User: The target is a response regulator transcription factor from Eggerthellaceae.

Target sequence: MKYGWGTVLPGEGGLEAGDLAGIVRFVATERAVTQRETEVMLLLAQGKTRRAICEELTVSPDTVKTHVRAIYRKLDVHSQQELIDRIVAEREHLVDDGDDIALG

Starting minibinder sequence: SLRRLLRQLESFLRRLQRAKRRGDRRAFMRALNELMRVVRRNRRERPDVRKALSIFEEHVEMGGPPGTTIILLKALIRVVRRVIREMEQ

Predicted complex (target, then binder):
């Protein structure tokens, strides 16, 4: 599958699928979010409900609850909307800094 | 050394940004291919930055858009800078 130079995804579709995943994984790495927690975090950032997360990962609601608490603590957020807002803000920060990165 | 890797990544970032800004697809892909040789070598040889390099490599192998590639390279550079600072303390 090619999402290259000459192929532009319409609207936010590619951003929500491909771009979001990379940013979430870098944020997870910086905040010591575990690999399993990162899987949950990816789905949360996509706006998935806890029920959908249980179904996609084949885990119990109690397991998802435990992972969500850990994610929120590690990111210092208190809701799914705050998590999404944090990821969007991280992306926008990287966009802004990229235009004016100081070297050295 | 990690400082050499950092300098290489920063140089590739400037090349990719310039190519994207000019709409020069061939220059962008050439720089990206050269960058990926550096990324793959360092992923093999440097466990301290291996996870961050793997995240970037997986994105490129999926064929992500040029704008996302640039954003993720900036994120990678930030991780490498942090690791260097931690080693020098």
């Amino acid at each position: 599958m090619k999402y290259g130079w000459g192929t532009v995804l319409p609207g936010e579709g590619g951003l929500e699928a491909g771009d979001l995943a990379g940013i979430v994984r870098f944020v997870a790495t910086e905040r010591a979010v575990t690999q399993r927690e990162t899987e949950v975090m990816l789905l949360l950032a996509q706006g998935k409900t806890r029920r959908a997360i249980c179904e996609e990962l084949t885990v119990s609601p109690d397991t998802v609850k435990t992972h969500v608490r850990a994610i929120y603590r590690k990111l210092d957020v208190h809701s799914q909307q705050e998590l999404i807002d944090r990821i969007v803000a991280e992306r926008e920060h990287l966009v802004d800094d990229g235009d004016d990165i100081a070297l050295g | 050394s990690l400082r050499r890797l950092l300098r290489q990544l920063e140089s590739f970032l400037r090349r990719l940004q310039r190519a994207k800004r000019r709409g020069d697809r061939r220059a962008f892909m050439r720089a990206l291919n050269e960058l990926m040789r550096v990324v793959r070598r360092n992923r093999r040889e440097r466990p301290d930055v291996r996870k961050a390099l793997s995240i970037f490599e997986e994105h490129v192998e999926m064929g992500g858009p040029p704008g996302t590639t640039i954003i993720l390279l900036k994120a990678l550079i930030r991780v490498v800078r942090r690791v260097i600072r931690e080693m020098e303390q």

Expert: Every structure and outcome here is computed rather than measured, with each effect drawn from a comparison of predicted interfaces.

User: Take the starting binder as the template. Its V79, in helix 4, rests against target F26. Is the V79->I mutant predicted to retain less affinity than the template?

Expert: No, it is predicted to retain about the same, so V79 stays. Isoleucine touches target F26, T29 and E30, while binder I71 loses target R91. The extra carbon seems to fit without adding a net benefit.

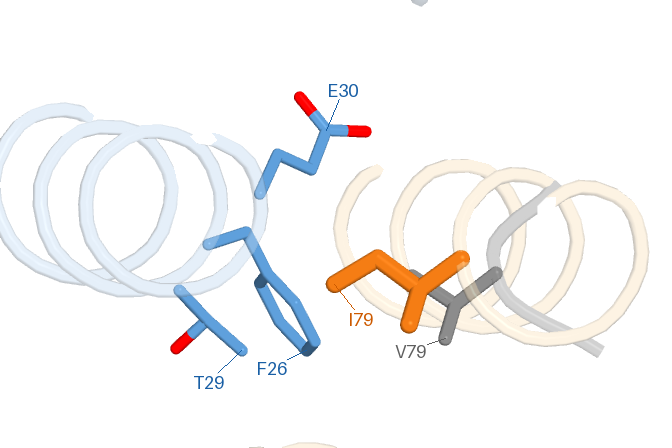
V79->I beside target F26, T29 and E30, with the old side chain gray, the new one orange and target residues blue. Here and below, any dashes link polar atoms that lie close in one sampled model; the discussion ignores those that don't recur across predictions.

User: Binder I71, also in helix 4, contacts target I23, R91, L94 and V95. Is the I71->L mutant a weaker or stronger partner?

Expert: Apparently neither, as modelled, and the template is unchanged. Leucine keeps only target L94 and V95. Binder L72 loses target I23, and binder V79 gains target E30. Either isomer may cover this hydrophobic patch well enough.

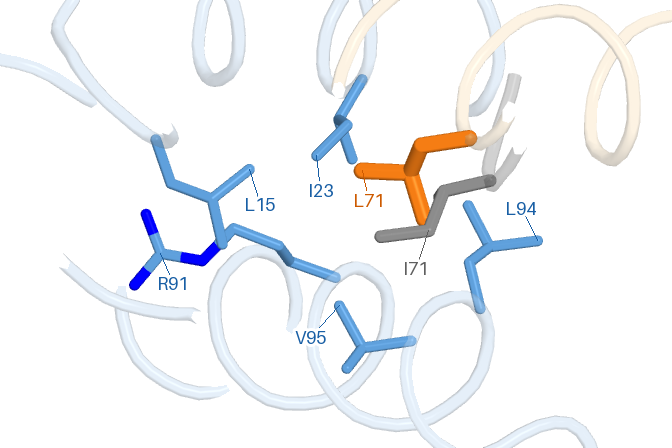
I71->L among target L15, I23, R91, L94 and V95.

User: Binder A75, in helix 4, lies against target F26 and L94. Does the A75->I mutant bind more tightly than the template?

Expert: No, it is predicted to bind far less tightly, so A75 stays. The mutant cannot be placed reliably on the target, leaving its contacts unknown. Alanine probably sits where the helix comes too close for a branched side chain.

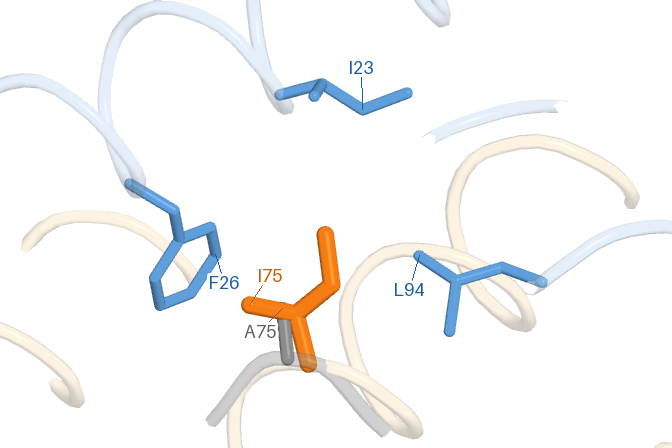
A75->I with target I23, F26 and L94.

User: The next binder residue, L76, also touches target F26. How would L76->I change engagement with the target?

Expert: It weakens predicted engagement, and L76 stays. No dependable binding arrangement emerges. The two residues are the same size, so shape is the likely cause: isoleucine branches nearer the backbone, which may suit the aromatic ring or the helix less well.

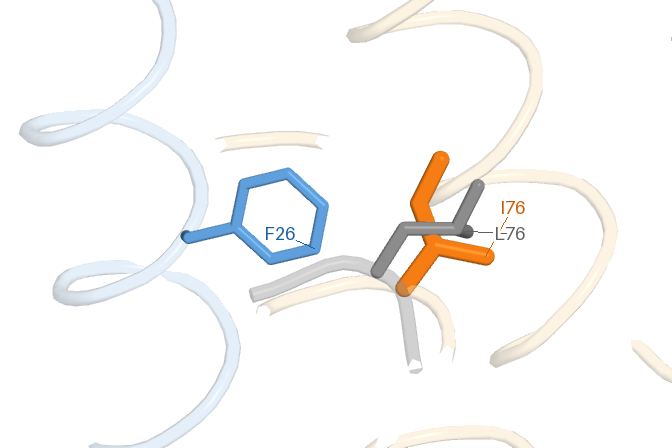
L76->I next to target F26.

User: Binder Q17, in helix 1, only grazes target G98 and D99. Q17->R: keep or toss, binding-wise?

Expert: Either. Predicted binding is essentially unaffected, and the template keeps Q17. Arginine reaches target D100 and forms a salt bridge, but such a pair may be worth little where water competes for both charges.

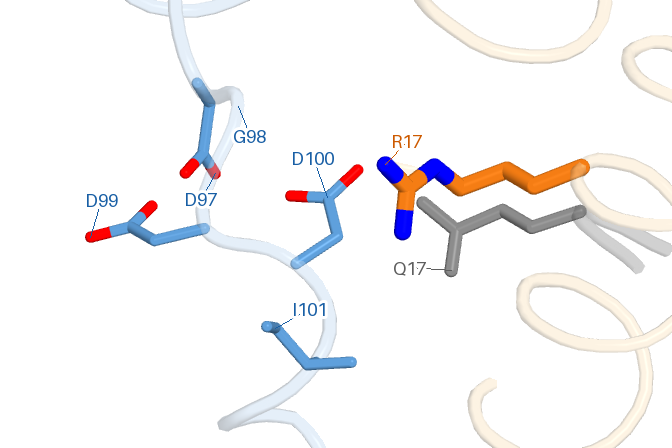
Q17->R alongside target residues D97 through I101.

User: Back to binder A75, facing target F26 and L94. Does the A75->Y mutant retain less affinity than the template?

Expert: Yes, it is predicted to retain far less, so alanine stays. No trustworthy placement is found for this mutant either. With both an aliphatic and an aromatic replacement faring badly, lack of room is the simplest inference.

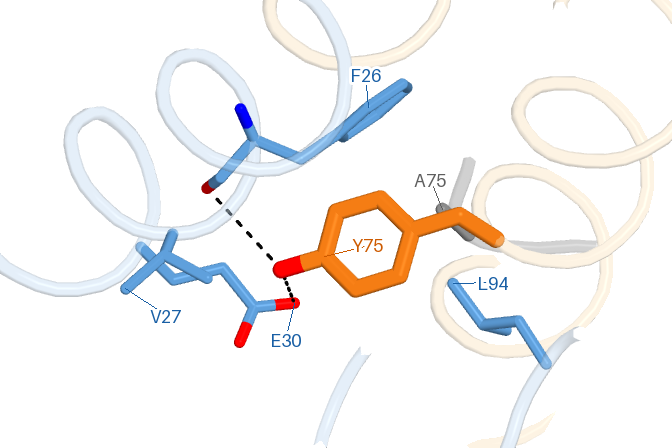
A75->Y with target F26, V27, E30 and L94.

User: Binder R81 is in helix 4 but has no consistent target contact. Is the R81->Y mutant a weaker or stronger partner?

Expert: Neither, the predictions suggest, and R81 remains. Tyrosine finds no lasting contact either, so this position probably lies outside the binding face.

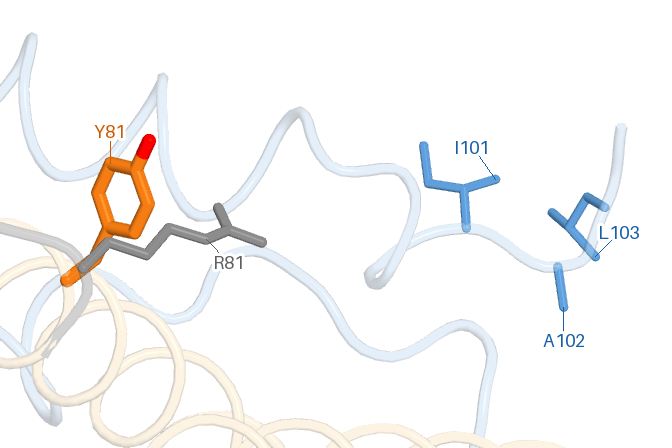
R81->Y with target I101, A102 and L103.

User: Its helix 4 neighbour R82 also lacks a regular contact. Does the R82->M mutant bind more tightly than the template?

Expert: Yes, far more tightly in the prediction, and it becomes the template. Methionine settles against target E30. Binder V79 moves its contact from target F26 to E30, and binder I71 loses target R91.

Removing a positive charge near a glutamate may look unpromising, but binder R78 already pairs with target E30. A second arginine may only crowd that charge, whereas flexible, neutral methionine can lie along the glutamate's carbon chain.

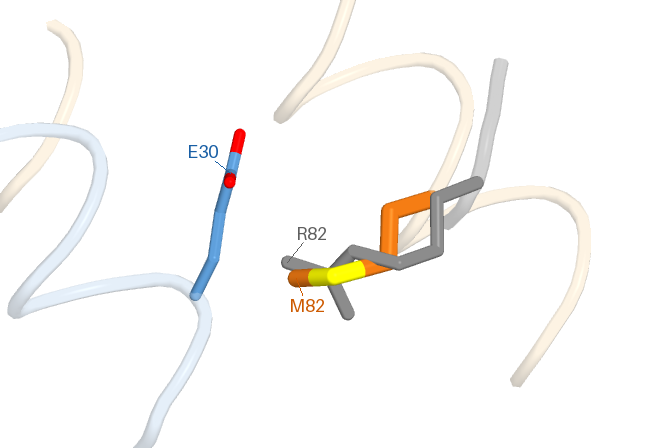
R82->M beside target E30.

User: Binder R18, in helix 1, hydrogen bonds to the backbone of target G104. How would R18->T change engagement?

Expert: It leaves predicted engagement about unchanged, so R18 stays. The shorter threonine loses the bond, while binder M29 and L32 gain target Y3 and binder V79 regains target F26. Those gains may compensate, or a bond to the target's chain end may matter little.

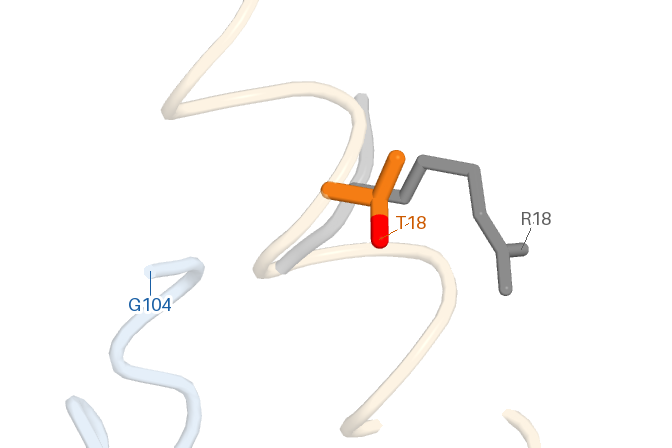
R18->T with target G104.

User: Binder M36, in helix 2, makes no persistent target contact in this template. M36->I: keep or toss?

Expert: Either. Computed binding is about the same, and M36 stays. Isoleucine makes no persistent contact either, which probably explains the indifference.

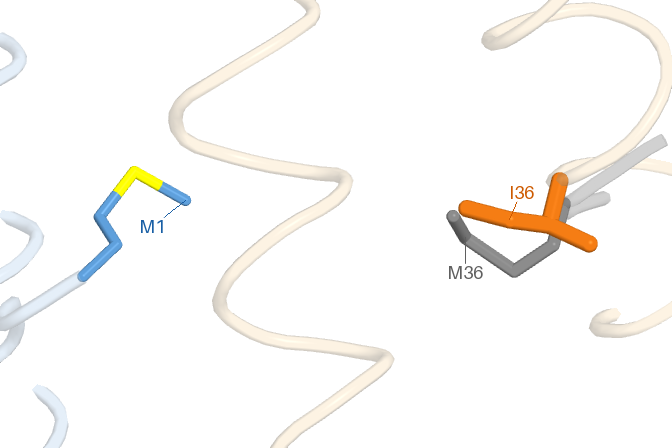
M36->I with target M1.

User: Binder Q17 now just brushes target D100. Does the Q17->H mutant retain less affinity than the template?

Expert: No, its expected affinity is much the same, and glutamine remains. Histidine only skims target D99. Together with the arginine result, this suggests that position 17 gains little from that acidic stretch.

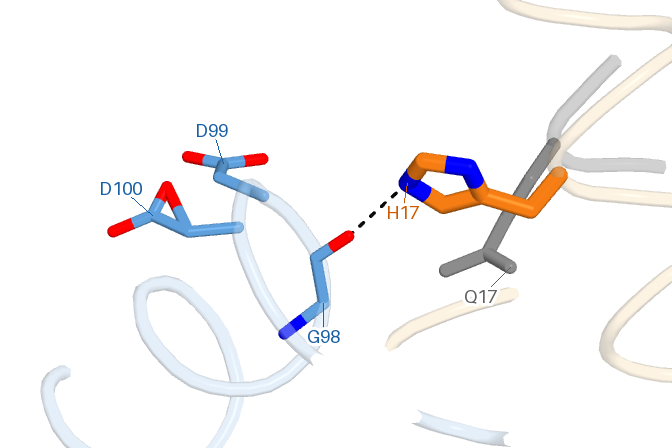
Q17->H near target G98, D99 and D100.

User: Binder D24 sits in a loop, without a stable target contact. Is the D24->N mutant a weaker or stronger partner?

Expert: Apparently neither, by prediction, so D24 stays. Asparagine removes the charge while keeping a similar shape, and forms no stable contact. The charge here seems unimportant to the interface.

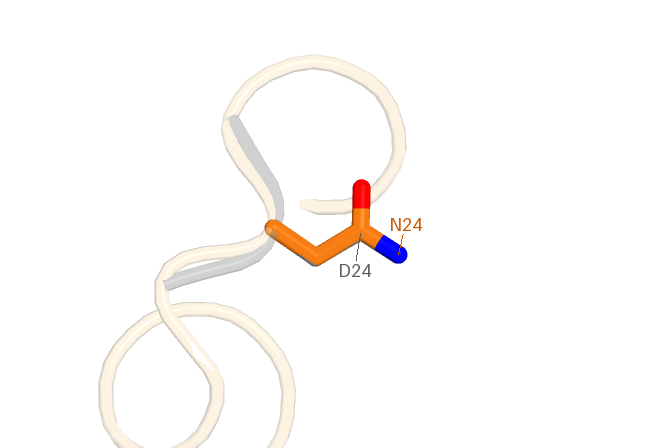
D24->N, with the old binder laid onto the new pose and no target residue close enough to draw.

User: At that same loop position, does the D24->V mutant bind more tightly than the template?

Expert: No, about as tightly in the model, and the template stands. The binder shifts on the target, but valine still has no regular partner there. The contacts do not explain the shift.

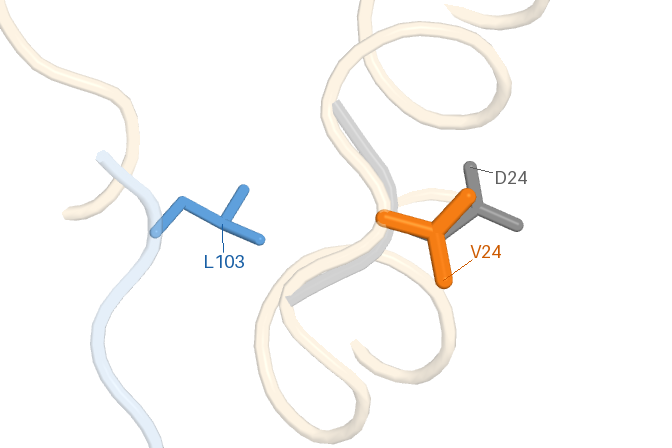
D24->V with target L103, the old binder laid onto the new pose.

User: Binder T68, early in helix 4, leans on target D19. How would T68->S change engagement?

Expert: It strengthens predicted engagement, so S68 joins M82 in the template. Serine both touches and hydrogen bonds to target D19. Binder L72 also gains target D19, and binder V79 regains target F26.

Threonine makes that hydrogen bond in the starting design, so the bond is not unique to serine. Dropping the methyl group may let the hydroxyl and the surrounding helix sit more comfortably against the aspartate.

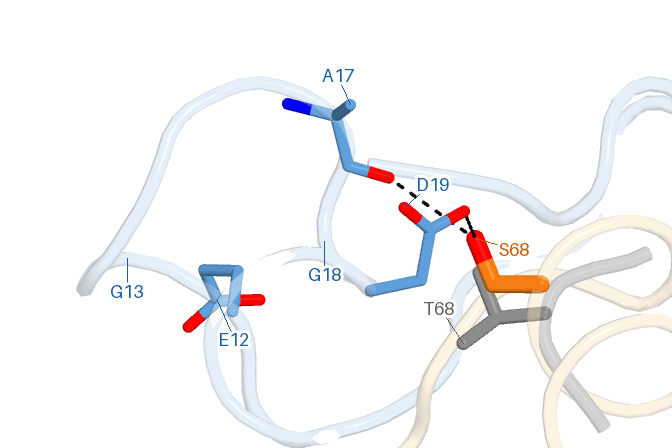
T68->S with target E12, G13, A17, G18 and D19.

User: Binder G64, in the loop before helix 4, has only a glancing contact with target Y3. G64->I: keep or toss?

Expert: Keep; predicted binding improves, and I64 enters the template. Its backbone hydrogen bonds to the backbone of target G4. Binder H59, in helix 3, now touches target A21 and G22 and hydrogen bonds to target R25, though binder V79 loses target F26.

Since the new bond at position 64 involves no side chain, isoleucine may help by restricting a flexible glycine loop to a shape that suits the target.

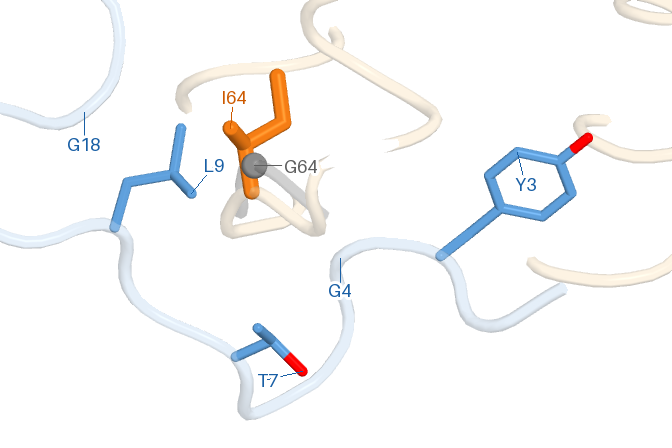
G64->I with target Y3, G4, T7, L9 and G18.

User: Binder K20, in helix 1, lightly brushes target W5. Does the K20->R mutant retain less affinity than the template?

Expert: No, modelled affinity is about the same, so K20 stays. Arginine keeps the charge but has no sustained target contact. The brush with tryptophan probably contributes little.

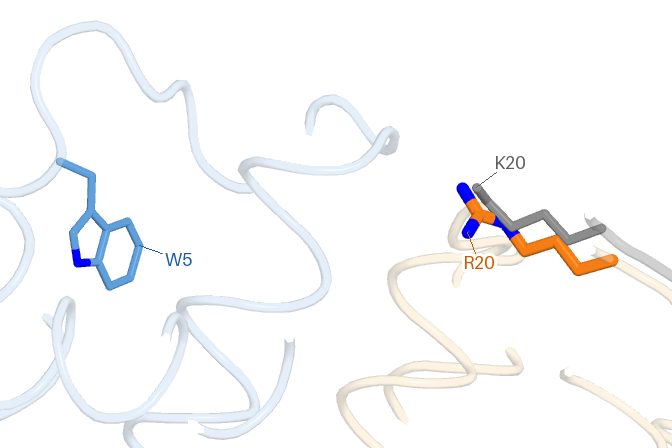
K20->R with target W5.

User: In the current template, binder I71 contacts target D19, I23, L94 and V95. Is the I71->L mutant a weaker or stronger partner in this setting?

Expert: Neither, according to the prediction, and I71 stays. Leucine holds all those contacts and adds target R91. A tie in both backgrounds suggests that this site cares little about where the side chain branches.

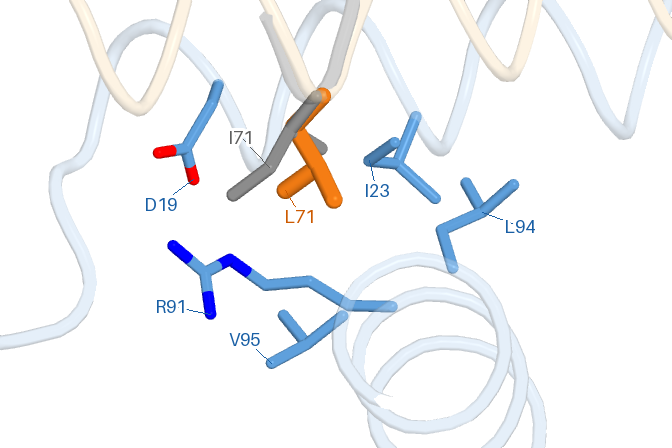
I71->L among target D19, I23, R91, L94 and V95.

User: Binder M82 lies against target E30. Does the M82->R mutant, which restores the starting residue, bind more tightly than the template?

Expert: No, it is predicted to bind less tightly, so M82 stays. Arginine scarcely reaches target E30, and binder V79 trades target E30 for F26. New hydrogen bonds, from binder Q17 to the target G98 backbone and from binder S68 to target E16, do not make up the difference. Both directions of this swap suggest that nonpolar contact around target E30 is valuable.

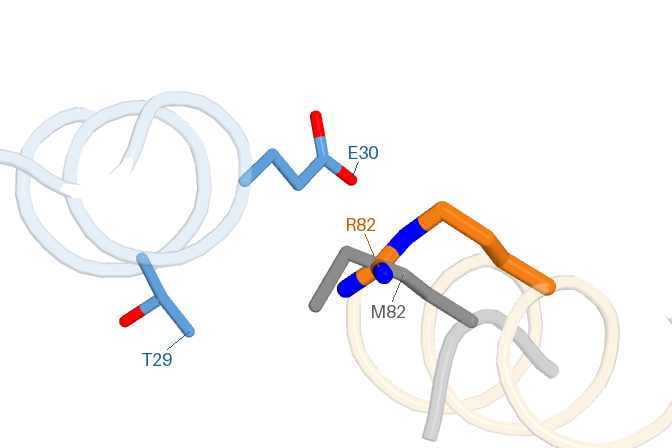
M82->R beside target T29 and E30.

User: Binder L72, in helix 4, sits against target D19, G22 and F26. How would L72->F change engagement?

Expert: It weakens computed engagement, and L72 stays. Phenylalanine keeps those contacts and adds target I23, but binder I71 loses that same residue and binder S68 no longer nestles against target D19. The larger ring probably makes room at its neighbours' expense.

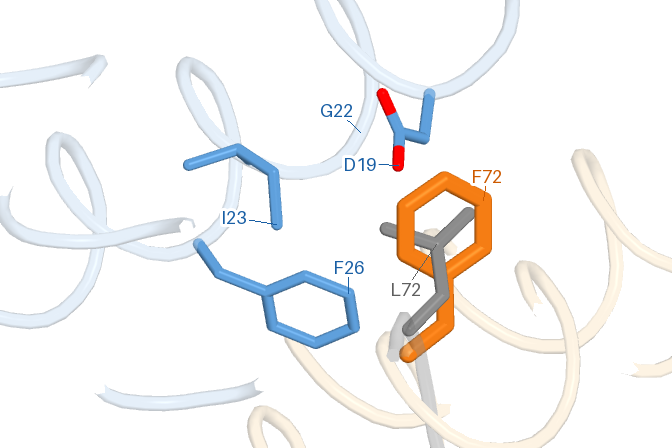
L72->F with target D19, G22, I23 and F26.

User: Which design comes out best overall?

Expert: The one carrying G64->I+T68->S+R82->M. It is predicted to bind far better than the start, and its interface is modelled with confidence.

Its sequence: SLRRLLRQLESFLRRLQRAKRRGDRRAFMRALNELMRVVRRNRRERPDVRKALSIFEEHVEMGIPPGSTIILLKALIRVVRMVIREMEQ

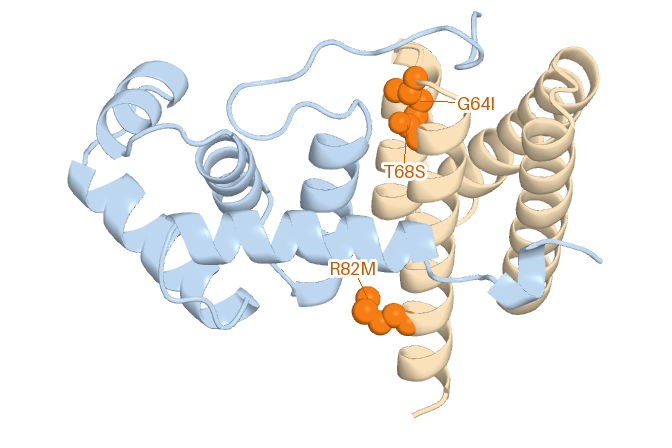
The whole final complex, with the target pale blue, the binder pale orange and side chains that differ from the start as orange spheres.

User: What does this target want from a binder?

Expert: The predictions favor a closely fitting hydrophobic face on binder helix 4, laid over target G22, I23, F26, L94 and V95. On the binder, that means small alanine at 75, leucine at 72 and 76, isoleucine or leucine at 71, and valine or isoleucine at 79. Near the ends of that helix, they favor serine at 68 for target D19 and methionine at 82 for target E30.

Polar contacts surround this face in the model, though no mutant tests the following positions directly. Binder R78 forms salt bridges with target E30 and E90, binder E58 and H59 engage target R25, and binder K74 hydrogen bonds to the backbone of target L94, V95 and D97.

The target's N-terminal loop offers another surface. Binder R25, F28 and P66 meet target W5, while binder M29, L32, M36 and V60 gather around target Y3. Isoleucine is favored over glycine at binder position 64, whose backbone pairs with target G4.

The predictions argue against bulky residues at binder position 75, phenylalanine at 72, isoleucine at 76 and arginine at 82. The substitutions tried at 17, 18, 20, 24, 36 and 81 make little difference, even when one adds a salt bridge, so fit along helix 4 and the loop before it appears to matter most.